# Tuning a minibinder against L-threonylcarbamoyladenylate synthase

The starting design is a helical, 64-residue minibinder that rests its third helix against L-threonylcarbamoyladenylate synthase from Bacteroidota. Nothing here is measured: structures and binding outcomes alike are computed predictions.

Target sequence: MDEEIENEIQKALKILKSGGVILYPTDTVWGLGCDALNVRAINKVYRIKQRPVSKSLIVLLDSFENLEKYVAQVPDIVEDLIGNIEKPVTIIYDHARNLPKNLISSTGTVAIRVVKNEFCRQLIKELGRPLISSSANISGETTPLVFSQISKRIIDQVDYVVELSHDQFNQAKASTIIRIYASGAYEIIRD

Starting binder: METEEERRKKVKEFMKRFEKFVEEHGPKEPEKLKKEKRKLIKELGLESLVDTADLIVDLILDGN

This is the structural model for those sequences.
């Protein structure tokens, strides 16, 4: 692993373990996030974004193998869906578990992305807990597509800004969104 | 009985109309967006998605 990437992982990890909020690159847009199991950190993300608490956030994981910790019935087809789609893939699952209630819909659904970029995959693996991700903007404002578009008001409120990929942005397309049911049936919501 | 192809077409139409509504009226006003989402679900016969509609819309508006 690149020494620069490893150094940034260790810095971010320290902040996440202490319940802090980070601004970090993902396999889609830049993310504003925290440890997904830390309710106080999640509340800080909502406050920074001025986001209504009724609105959901996305959960990031490092691997297919860790889905069963947070989804009670992971349909058999999911491994193939994640592995065969090269783009980032966000899947909405039934029967979410072991996550704070504010990440789970009233009917028990959750949006999870198993990330494909090296930074997030390794960070989540070393944290041993899922990450929260939300776009790096005040709620209702335009989503930043590059680091330079991120408002100073966001930057000034986070506990750490990851010093990687400030201009690495060639694949800044939104993820494919799939709704998958416990039965294994699925719907492609967005390609 | 609805086919998978027919349902995918309805989901795409829902997404198209809702994104257009957000463009025309702005992403603020959560009650207005909630009302439009419910209206579109009913008009397009997508009531089975009502339990995930809020999550789907949030994902789109956040640029994920």

On binder helix 3, L55 lies against target I92, V110 and A111, while L59 sits among target I58, T90, I92, A111 and I177. Binder D62 forms a salt bridge with target R51, and helix 1 meets the target strand at E187 to I189.

## Helix 3 and the loops

As far as predicted binding goes, the first trial, T52->A/D62->Q, is detrimental. Binder position 52 trades target T109 for I92, and glutamine at 62 gives up the salt bridge to target R51 while gaining a hydrogen bond to target S134. Either change could be responsible, and the starting design remains the current lead.

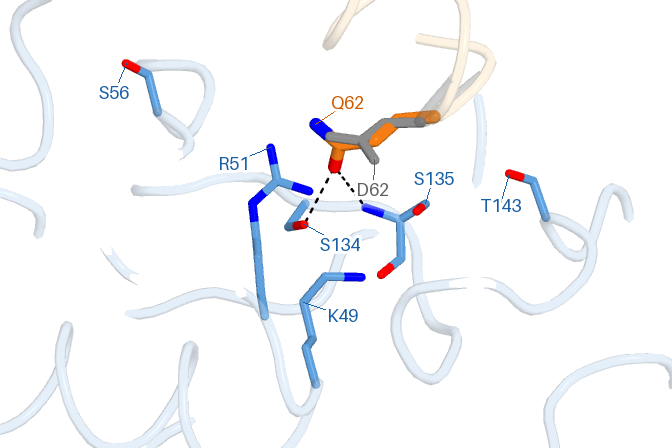
D62->Q near target R51, S134 and S135, with the old side chain gray, the new one orange and target residues blue. These views use one predicted model apiece and draw its polar contacts as dashes; only those that persist from model to model count as bonds in the text.

Scoring V50->I/T52->V suggests better binding. Binder position 50 has no lasting target contact either way, but V52 keeps target T109 and R179 and adds I92. Swapping a hydroxyl for a methyl plausibly suits that nonpolar neighbor, though the trial doesn't separate the changes. Both enter the current lead.

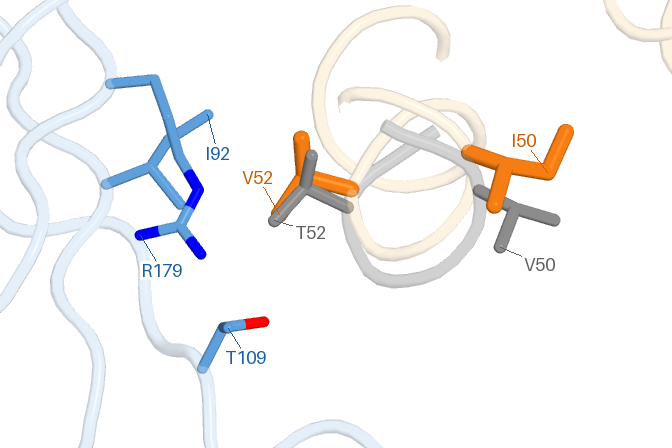
V50->I/T52->V with target I92, T109 and R179.

With N64->Y, the binder is predicted to grip the target worse. Its terminal asparagine hydrogen-bonds to target T90, R113 and S175, whereas tyrosine spreads across target V29, I58, R113 and S133 to S135. The wider footprint apparently fails to repay the loss of that compact polar network, so N64 stays.

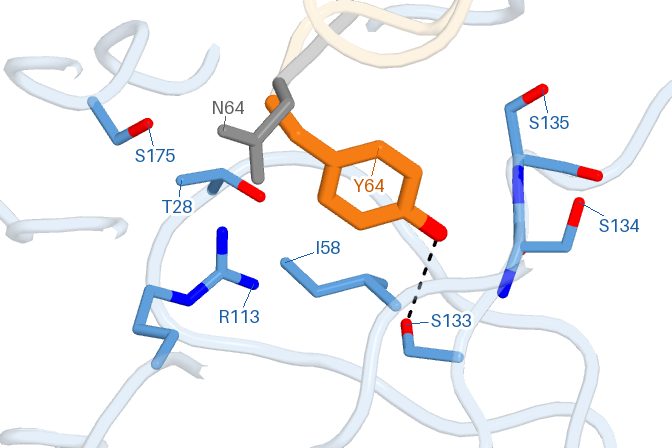
N64->Y among target I58, R113, S133 to S135 and S175.

When P27->S is applied, binding should persist about unchanged. The binder's loop proline rests on target G140, and serine hydrogen-bonds to that residue's backbone instead. It looks like an even trade, and P27 is kept.

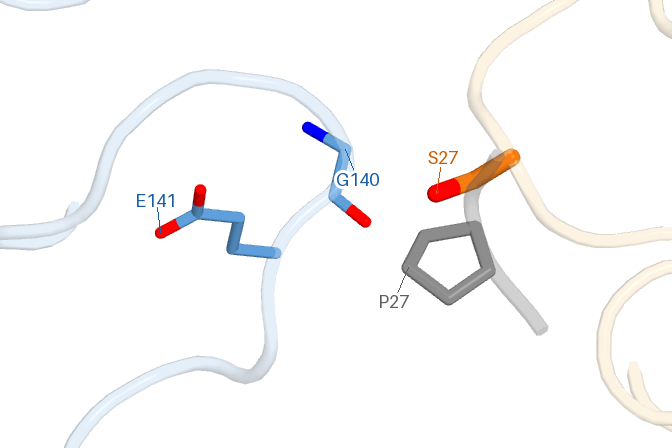
P27->S beside target G140 and E141.

Computed affinity following D62->T turns out far lower. The salt bridge to target R51 disappears, and threonine only grazes target V29, S135 and T143. The binder also shifts, losing its R7 salt bridge to target E187 and its V11 contact with target I189. A short, branched side chain probably cannot reach aspartate's partner, and the change is dropped.

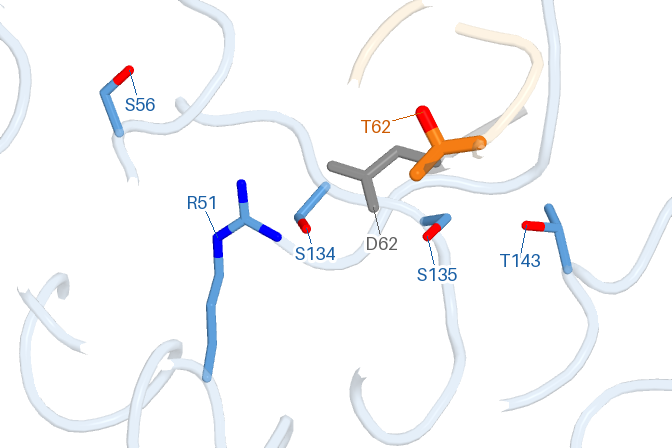
D62->T with target R51, S135 and T143.

## Helix 2 and the approach to helix 3

For modelled binding, K39->E/V50's successor I50->E is strongly detrimental. Neither binder position holds a steady target contact before or after, yet the binder moves, bringing its E19 and V22 against target Y181. Direct contacts don't explain this; the added negative charge may disturb the binder's own fold. Neither change is kept.

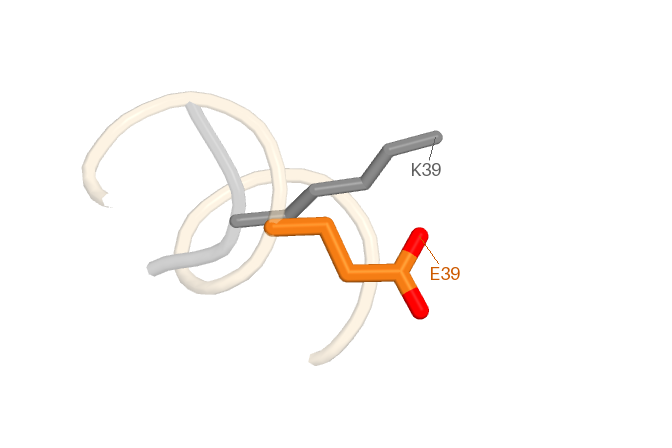
K39->E, with the old binder overlaid on the new pose and no target residue close enough to draw.

Scoring S48->L suggests much poorer binding. The binder's loop serine only brushes target Y181 and E187, but with leucine the complex cannot be modelled reliably. The loop may need a small or polar residue here, and S48 stays.

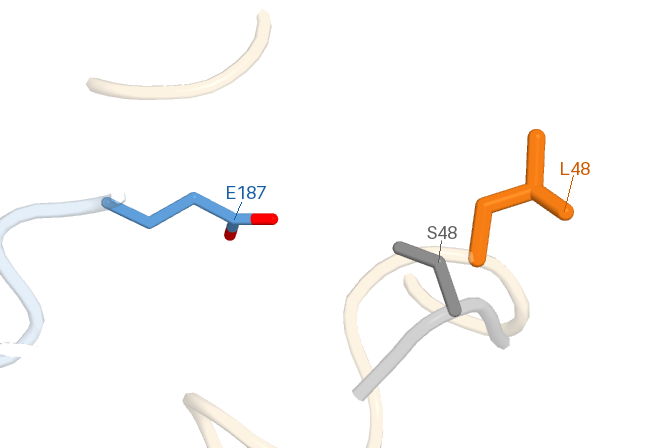
S48->L near target E187, with the variant overlaid on the earlier pose.

With K37->M/L55->E, the binder is expected to grip the target far better. Binder position 37 makes no steady target contact in either form. Glutamate at 55 gives up target V110 and A111, still leans on I92, and hydrogen-bonds to target T109. Its nonpolar stem and polar tip may suit this mixed surface, although M37 could contribute from within the binder. Both join the current lead.

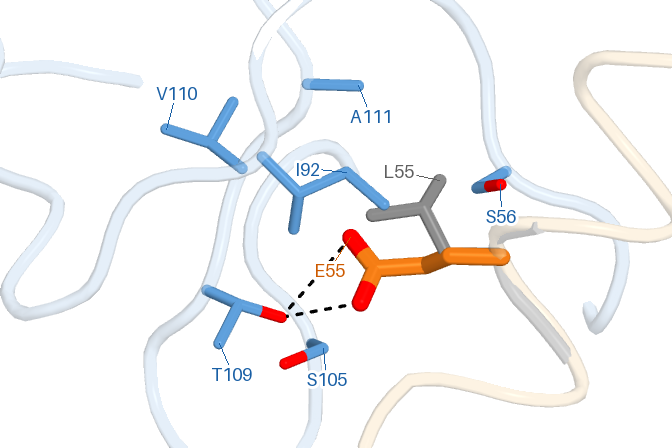
L55->E among target I92, T109, V110 and A111.

When L44->F is applied, the hold on the target should strengthen. Neither side chain at this helix 2 position steadily touches the target, but binder M15 now reaches target R190. The effect is presumably indirect, perhaps through how the binder's helices pack together. F44 is carried forward.

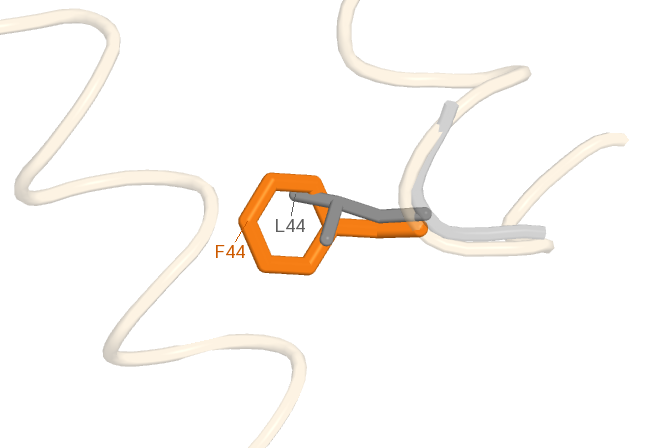
L44->F, with no target residue close enough to draw.

## The nonpolar patch and its polar surroundings

Predicted affinity following V52->A/L59->D turns out far lower. Binder A52 barely reaches target I92 and R179, and D59 retains only target I58 from leucine's broad seat. Putting a carboxylate on a largely nonpolar patch is a likely cost, since it must shed water without finding a partner, but the smaller residue at 52 may hurt too. The pair is discarded.

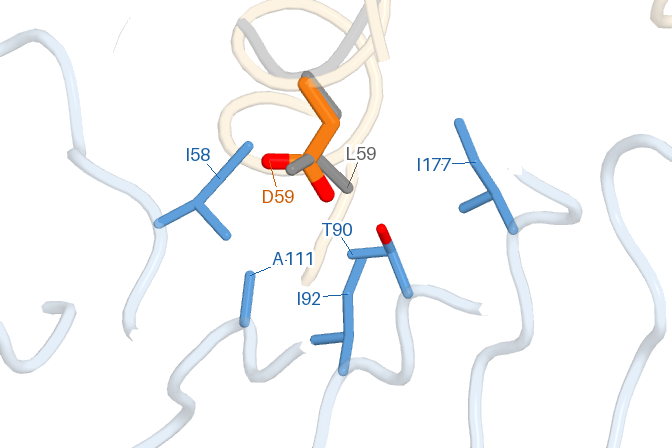
L59->D facing target I58, T90, I92, A111 and I177.

As far as predicted binding goes, D62->N is neutral. Asparagine replaces the salt bridge to target R51 with a hydrogen bond and still bonds to target S135. Set beside the threonine result, this suggests that shape and hydrogen bonding matter more here than charge. The current lead keeps D62.

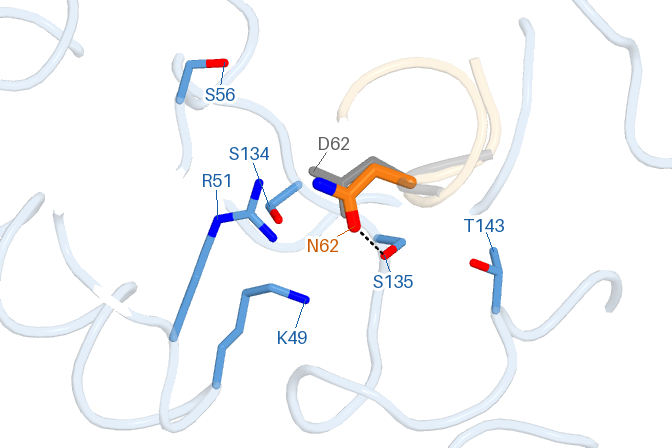
D62->N with target R51, S134 and S135.

Scoring M15->F suggests essentially unchanged binding. Both side chains lie against target I189 and R190 from binder helix 1, so either large nonpolar group seems adequate. A new salt bridge between binder K12 and target D191 brings no clear gain, and M15 stays.

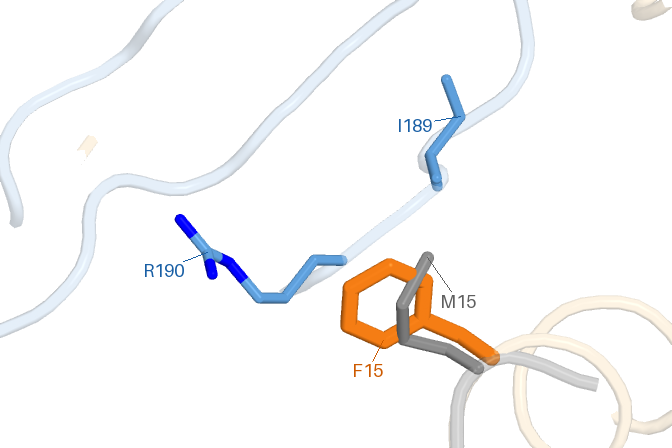
M15->F against target I189 and R190.

With E19->R/L59->M, the modelled binder grips the target worse. Reversing the charge at binder position 19 removes a salt bridge to target R190. Methionine at 59 keeps target I58, I92 and I177 but misses T90 and A111, perhaps fitting less snugly than branched leucine. Either loss could matter, and neither change is adopted.

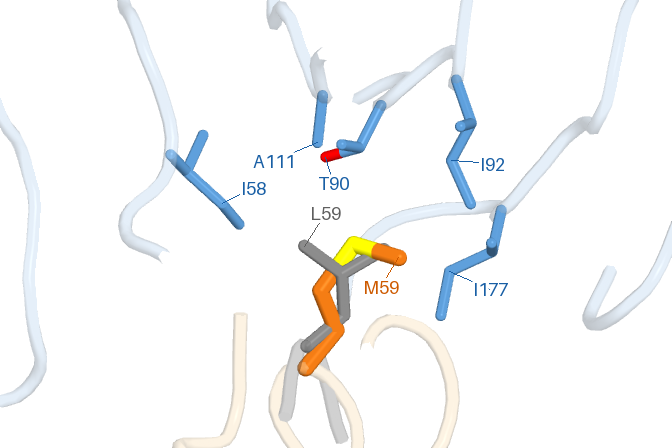
L59->M among target I58, T90, I92, A111 and I177.

## The loop before helix 3 and the tail

When L49->Y/E55->D is applied, binding should weaken. Tyrosine preserves the binder loop's contacts with target R179, E187 and I189 and adds a hydrogen bond to E187. Aspartate at 55, a methylene shorter than glutamate, leaves target I92 and T109 for S56. Lost reach is a plausible cause, though tyrosine's bulk could also contribute. The current lead stands.

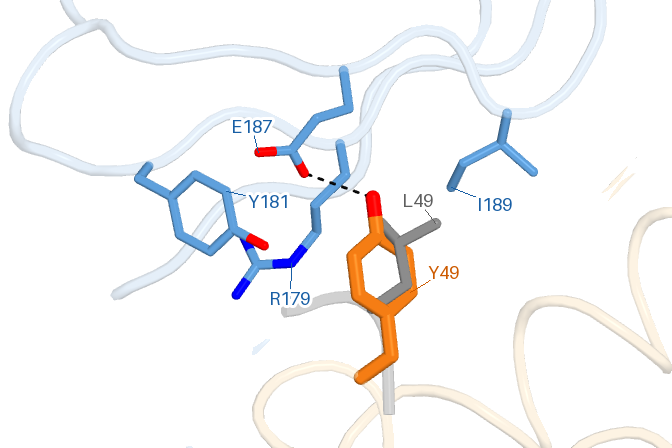
L49->Y beside target R179, Y181, E187 and I189.

Computed affinity following L59->P/N64->D turns out far lower. No trustworthy placement emerges, so there are no new contacts to read. Proline could break binder helix 3 where leucine met the nonpolar patch, but the tail change, at a residue bonded to target R113, isn't tested alone. Both are dropped.

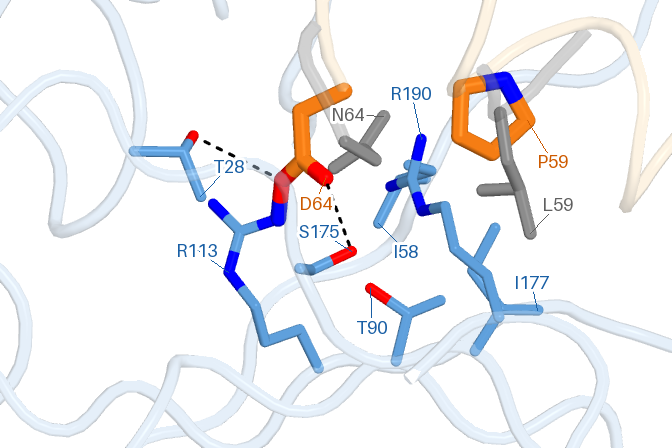
L59->P/N64->D with target I58, R113, I177 and R190.

For predicted binding, M37->L/S48->A is strongly detrimental. In the current lead, binder S48 hydrogen-bonds through its backbone to target Y181, while M37 has no steady target contact. The variant has no reliable bound model. Alanine could make the same backbone bond, so the contacts leave the cause open: serine's hydroxyl may shape the loop, or methionine may support the fold. Neither change is kept.

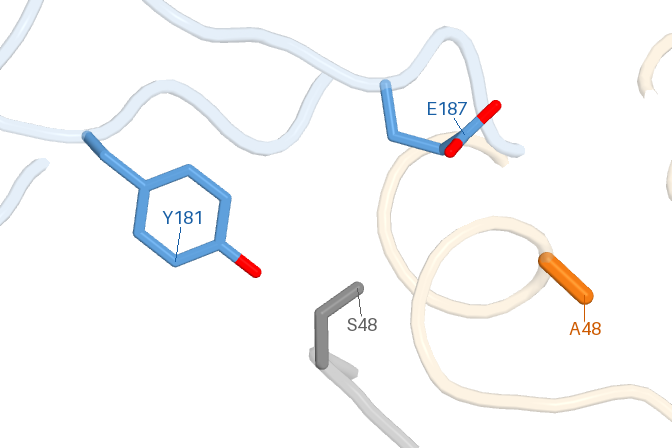
S48->A near target Y181 and E187, with the variant overlaid on the earlier pose.

Scoring V52->S/N64->Q suggests about the same binding. Binder S52 keeps target I92 but loses T109 and R179. Glutamine at 64 preserves the bonds to target R113 and R190, adding contact with I58 and a backbone bond to S175. Gains and losses may cancel, and the current lead is unchanged.

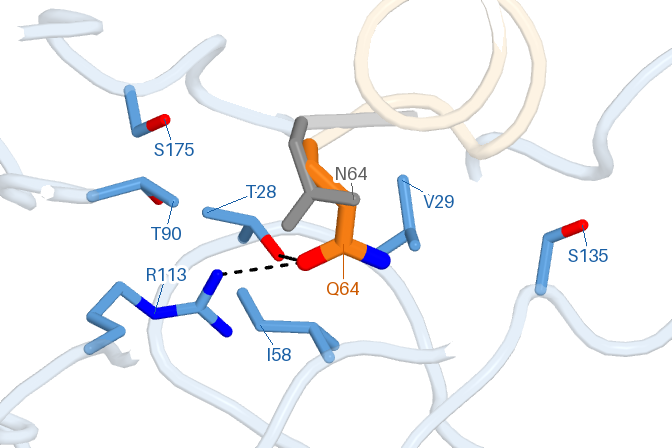
N64->Q among target I58, R113 and S175.

## The interface as a whole

The best design carries K37->M/L44->F/V50->I/T52->V/L55->E. It is predicted to bind far better than the start, with a confidently modelled interface.

Final binder: METEEERRKKVKEFMKRFEKFVEEHGPKEPEKLKKEMRKLIKEFGLESLIDVADEIVDLILDGN

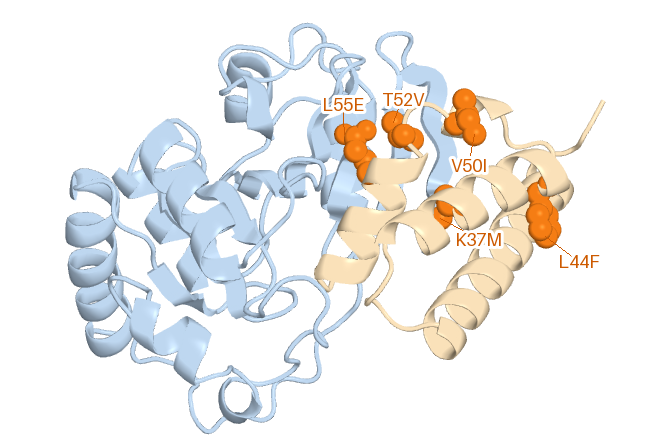
The final complex, with the target pale blue, the binder pale orange and side chains that differ from the start as orange spheres.

The predictions favor a binder anchored by helix 3: leucine at 59 on the nonpolar patch around target I58, I92 and I177, glutamate at 55 reaching target T109, and aspartate or asparagine at 62 facing target R51. Around these, they favor valine at binder 52 and an amide at 64 near target R113, though serine at 52 is tolerated alongside Q64. On helix 1, methionine or phenylalanine serves at 15, and the best design keeps E19 paired with target R190.

They also favor keeping binder S48 and the supporting M37, F44 and I50, although of the adopted changes only F44 is tested alone. They disfavor leucine at 48, threonine at 62 and tyrosine at 64. On the weaker evidence of paired changes, they also argue against replacing L59, shortening E55, or adding negative charge at 39 and 50.